Student: The target is a DUF5043 domain-containing protein from Bacteroidales: MKRLLLITLLIGYIYPCVAQDKPIRTEESLEGTVIYKKTTTFEVDGYTYQCDVDDGSQFVTLYNKENKLTYEKIVYKDTGKTYIGSWSSNVIEYDRFMSQQADFIVDQAFTKAMADEIGKTELMITMLLSPNTGEVMEVNFNFFTFEPYAKVPLHVYREIEVKLKEQIHFKPIEEGKQLNYIMLAWMQKPQGKLPPLPPPGSLM

The starting minibinder is: MALFDFFEGGDFDEEEVPEKFRQMLRLLKKVLDEIGEDDEAAREMRRRLEEAERKSKNFSAEEIRAALPEVFIQFMFARRIARR

Tutor: All the structures and outcomes here come from computational prediction, not from binding measurements.

Student: What does R48Q+R79K do to the binder?

Tutor: R48 lies against target I84 and hydrogen-bonds to the G85 backbone, while binder R79 hydrogen-bonds to target T61 and touches Y71. Computed binding goes down. Q48 only grazes the target, K79 has no stable contact, and the binder shifts. Arginine's reach and hydrogen bonding may matter at either site. The starting design remains the template, the best so far and the base for further edits.

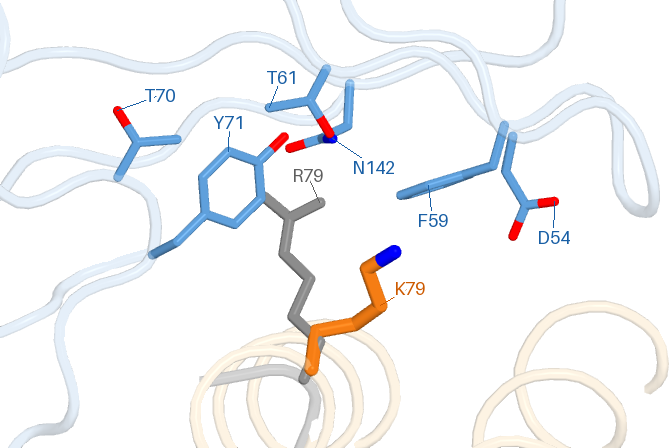
R79K is shown near target T61 and Y71, with the old side chain gray, the new one orange and target residues blue. These views use one predicted model apiece and draw its polar contacts as dashes; the text goes by what most predictions agree on, which may be fewer bonds.

Student: And M1A+K30A?

Tutor: M1 brushes target I92 and L184, and K30, in the binder's first helix, forms a salt bridge with target D54. Predicted binding is about the same, so the template stays. Neither alanine holds a contact, which suggests that the bridge is dispensable.

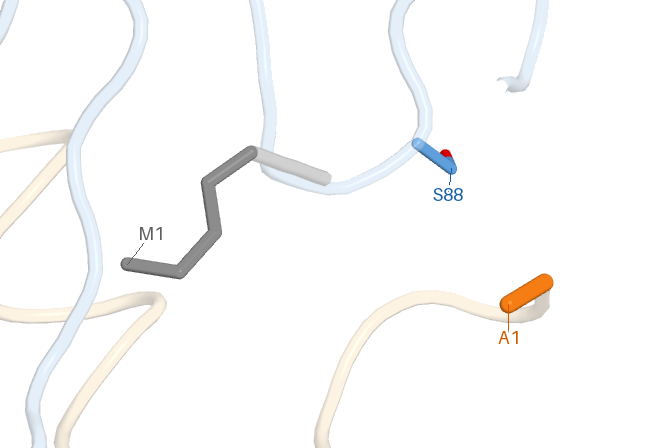
M1A is shown near target S88, with the old binder overlaid on the new pose.

Student: What about R48L+L68M?

Tutor: R48 contacts target I84 and G85, and L68, in the binder's third helix, rests on target M187. Predicted binding is weaker, and neither edit is kept. M68 still meets that methionine, but L48 loses hold of the target. Leucine's side chain cannot hydrogen-bond, a plausible cause, though the pairing prevents a firm answer.

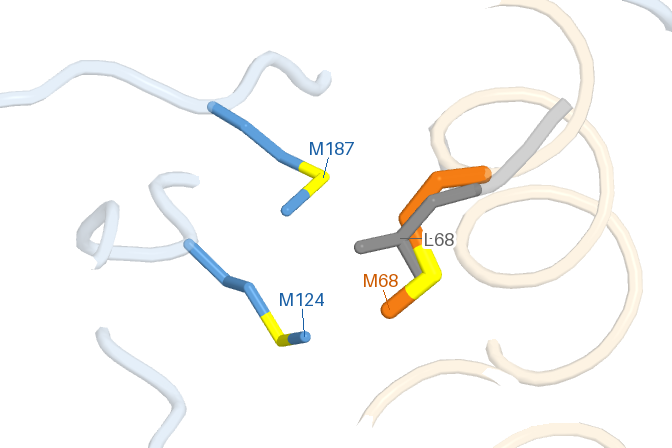
L68M is shown with target M124 and M187.

Student: How does K20F+R48L fare?

Tutor: Besides replacing R48 again, it removes a first-helix lysine that hydrogen-bonds to target T121 and the E122 backbone, lies along M124 and F144, and forms a salt bridge with E147. Computed binding drops sharply, so the template stands. F20 touches target F144 and E147 without those polar bonds, L48 only skims target W87, and the binder moves. The fall exceeds that of R48L+L68M, hinting that losing the lysine adds to the cost.

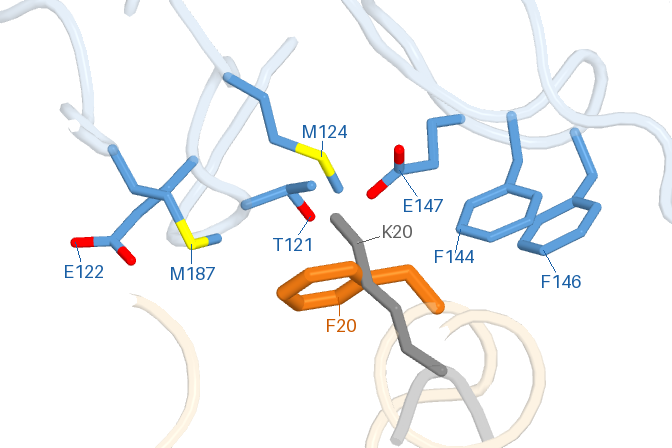
K20F is shown among target T121, E122, F144 and E147.

Student: What happens with F75Q alone?

Tutor: F75, in the third helix, sits against target F59. Predicted binding is much weaker, and the edit is dropped. Glutamine hardly reaches that ring, and binder L27 loses contact with target F144. This patch probably needs a broad nonpolar surface, which a polar amide cannot supply.

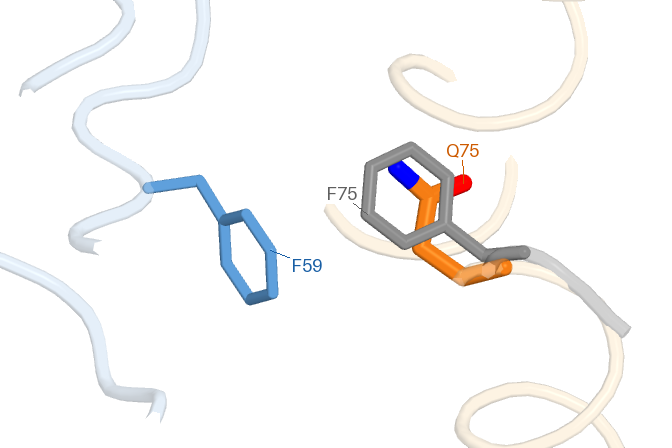
F75Q is shown beside target F59.

Student: And M1L?

Tutor: The terminal methionine has only glancing contact with target I92 and L184. Computed binding holds level, leaving the template as it is. L1 finds no lasting partner, so this end of the binder seems to contribute little.

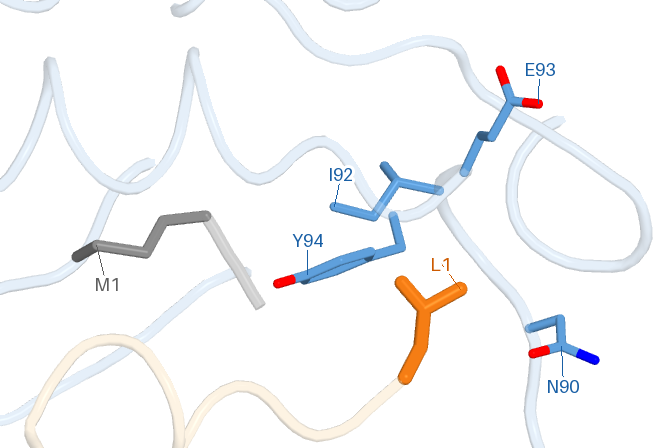
M1L is shown near target I92 and Y94, with the old binder overlaid on the new pose.

Student: What does M45L do?

Tutor: M45, in the second helix, leans on target I84. Computed binding goes up, and this design becomes the template. L45 keeps that contact, binder A41 joins it, and binder R48 gains a hydrogen bond to the target's I84 backbone. That bond also appears with M1L, without benefit, so the likelier reason is that branched, less flexible leucine fits the isoleucine more snugly.

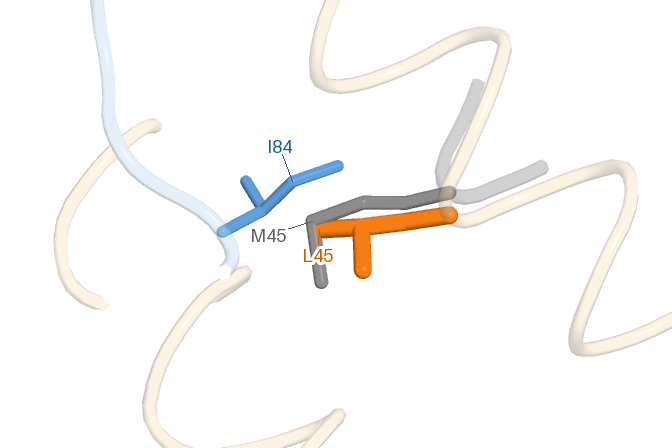
M45L is shown beside target I84.

Student: What about I73V+R83K on that template?

Tutor: I73, in the third helix, touches target W87, and R83, in the binder's tail, touches target Y71. There is little change in predicted binding, and neither edit is carried forward. V73 only grazes target M183 and A185, while K83 has no settled contact. The original contacts appear to be peripheral.

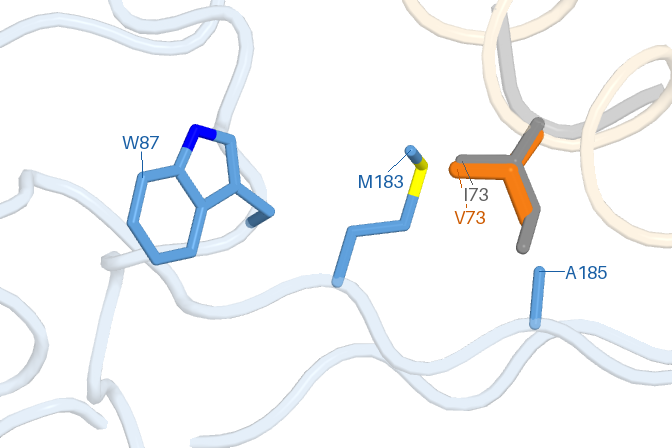
I73V is shown with target W87, M183 and A185.

Student: And P69V+F75W?

Tutor: Both sit in the third helix, P69 against target M187 and F75 against target F59. Predicted binding is stronger, so both edits join M45L in the template. The new residues keep the same partners, but the binder shifts. Its E16 now meets target T121, and its R65 reaches target E122 and hydrogen-bonds to the M187 backbone, while its K20 and R79 lose hydrogen bonds to target T121 and T61. Tryptophan may cover the target's ring better, and replacing proline may let the helix settle differently, but neither edit can be credited alone.

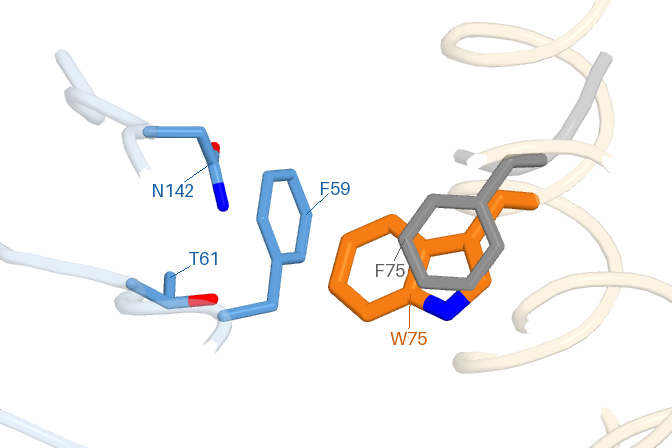
F75W is shown with target F59, T61 and N142.

Student: How does K20P+E44R turn out?

Tutor: K20 still engages target E122, M124, F144 and E147, and E44, in the binder's second helix, touches target I84. Computed binding goes down, and the pair is set aside. R44 keeps its partner, but P20 only brushes target F144 and E147, and binder E16 lets go of target T121. The likely cost is at position 20, where proline lacks lysine's reach and charge and may disturb the helix.

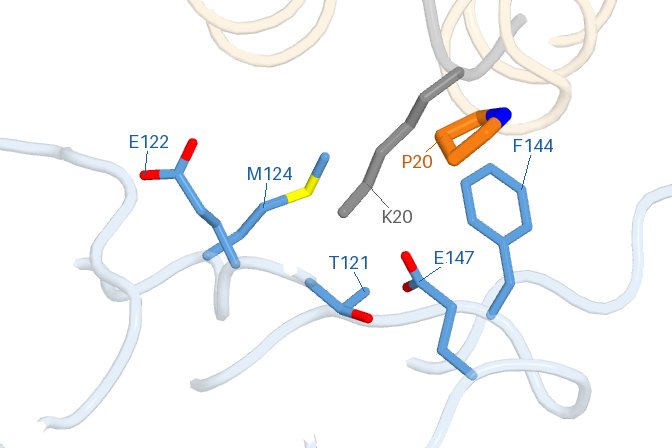
K20P is shown among target E122, M124, F144 and E147.

Student: What about V69L?

Tutor: V69 rests on target M187. Predicted binding is essentially unchanged, so valine stays. Leucine reaches target W186 as well, while binder K20 and F72 lose contact with target M124 and A185, respectively. The gains and losses may cancel.

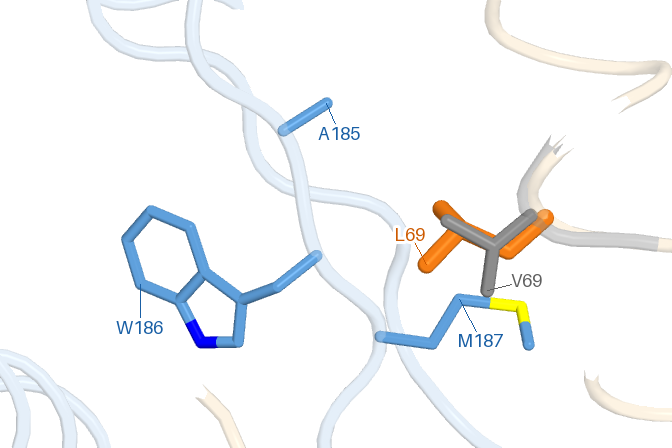
V69L is shown with target A185, W186 and M187.

Student: And V69M+I81D?

Tutor: V69 meets target M187, and I81, at the end of the same binder helix, meets target T82. Computed binding goes down steeply, and the template is retained. M69 spreads over target W87, A185, W186 and M187, yet D81 holds no contact, and the binder's first helix loses some of its contact with target M124 and F144. Since leucine is tolerated at 69, placing a charge at the nonpolar position 81 is a reasonable suspect, although methionine could also be disturbing the fit.

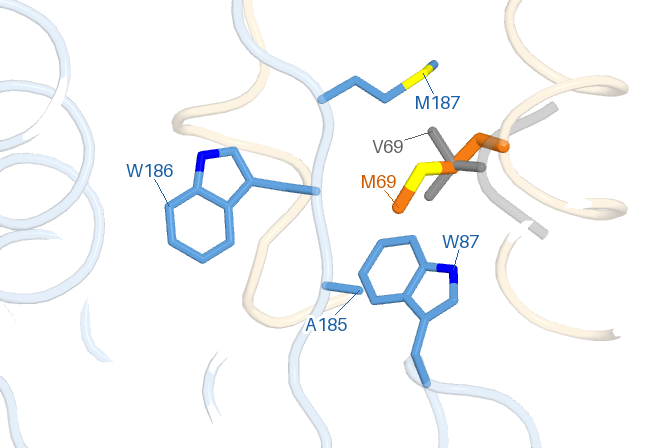
V69M is shown with target W87, A185, W186 and M187.

Student: What does L3N do?

Tutor: L3, in the binder's opening loop, touches target L184 and W186 in the starting design but has no regular partner in the current template. Computed binding stays about level, and the edit is not kept. Asparagine has no partner either, which probably explains the indifference to polarity.

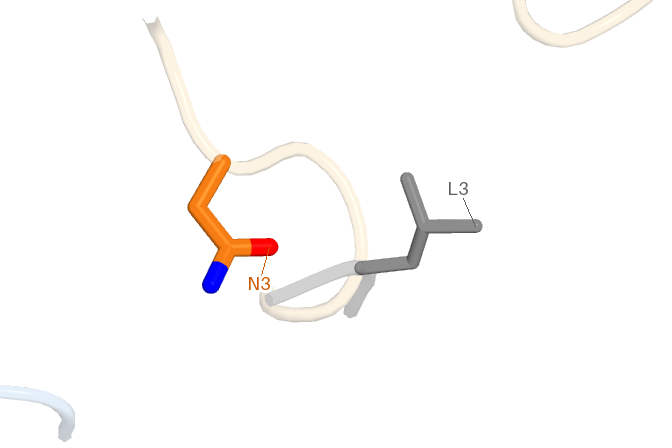
L3N is shown with the old binder overlaid on the new pose and no target residue close enough to draw.

Student: How about F12W?

Tutor: F12, in the same loop, lightly touches target K120 and E122. Predicted binding is much the same, so the template holds. Tryptophan makes fuller contact with target E122, but a larger ring against a charged side chain apparently adds little.

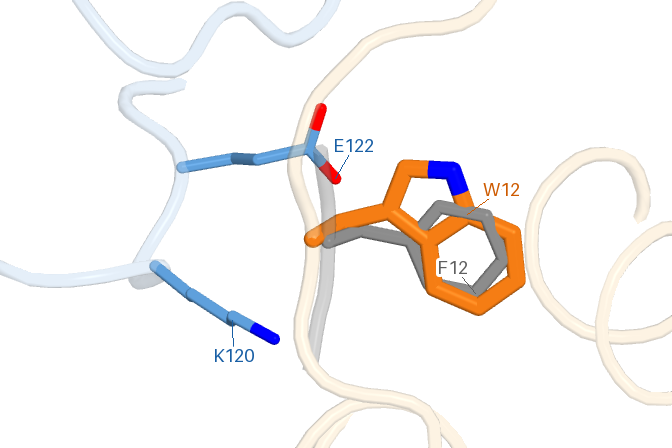
F12W is shown with target K120 and E122.

Student: And F6Y+F12M?

Tutor: F6, also in that loop, lies against target S99 and D103, while binder F12 skims target K120 and E122. Computed binding hardly moves, and neither edit is adopted. Y6 touches and hydrogen-bonds to target R96, and M12 just reaches target K120. Target D54 trades its salt bridge with binder K30 for one with binder R79. These look like exchanges of similar worth.

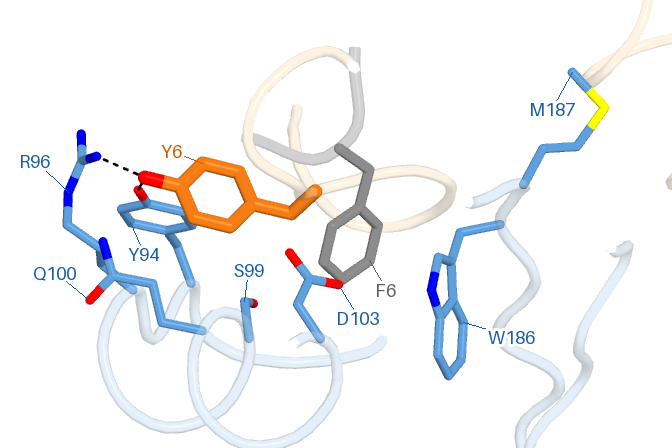
F6Y is shown near target R96, S99 and D103.

Student: Which design is best overall?

Tutor: The one with M45L+P69V+F75W, which has stronger predicted binding than the start and a confidently modelled interface: MALFDFFEGGDFDEEEVPEKFRQMLRLLKKVLDEIGEDDEAARELRRRLEEAERKSKNFSAEEIRAALVEVFIQWMFARRIARR

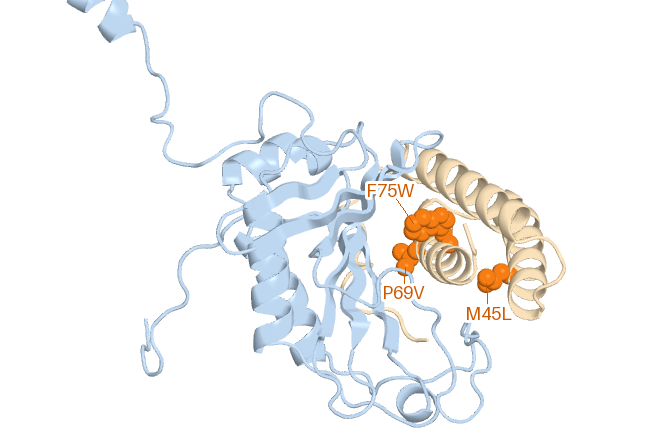
The whole complex is shown with the target pale blue, the binder pale orange and the side chains changed by M45L+P69V+F75W as orange spheres.

Student: What does this target want from a binder?

Tutor: The predictions favor nonpolar contacts bordered by long, positively charged side chains. On the binder, that means an aromatic ring at 75 against target F59, leucine at 45 against target I84, and valine or leucine at 69 against target M187. Binder M24, L27, F72, M76 and F77 fill out the modelled interface, and binder R80 hydrogen-bonds to the target backbone, though no edit tests these.

The predictions also favor keeping binder K20 for target E122 and E147, binder R48 for the target backbone at I84 and G85, and binder R79 and I81, with the caution that this evidence comes from paired edits. They argue against glutamine at 75 and, less certainly, against a negative charge at 81 or nonpolar replacements at 20 and 48. Edits in the binder's opening loop make little computed difference, even when they add a contact.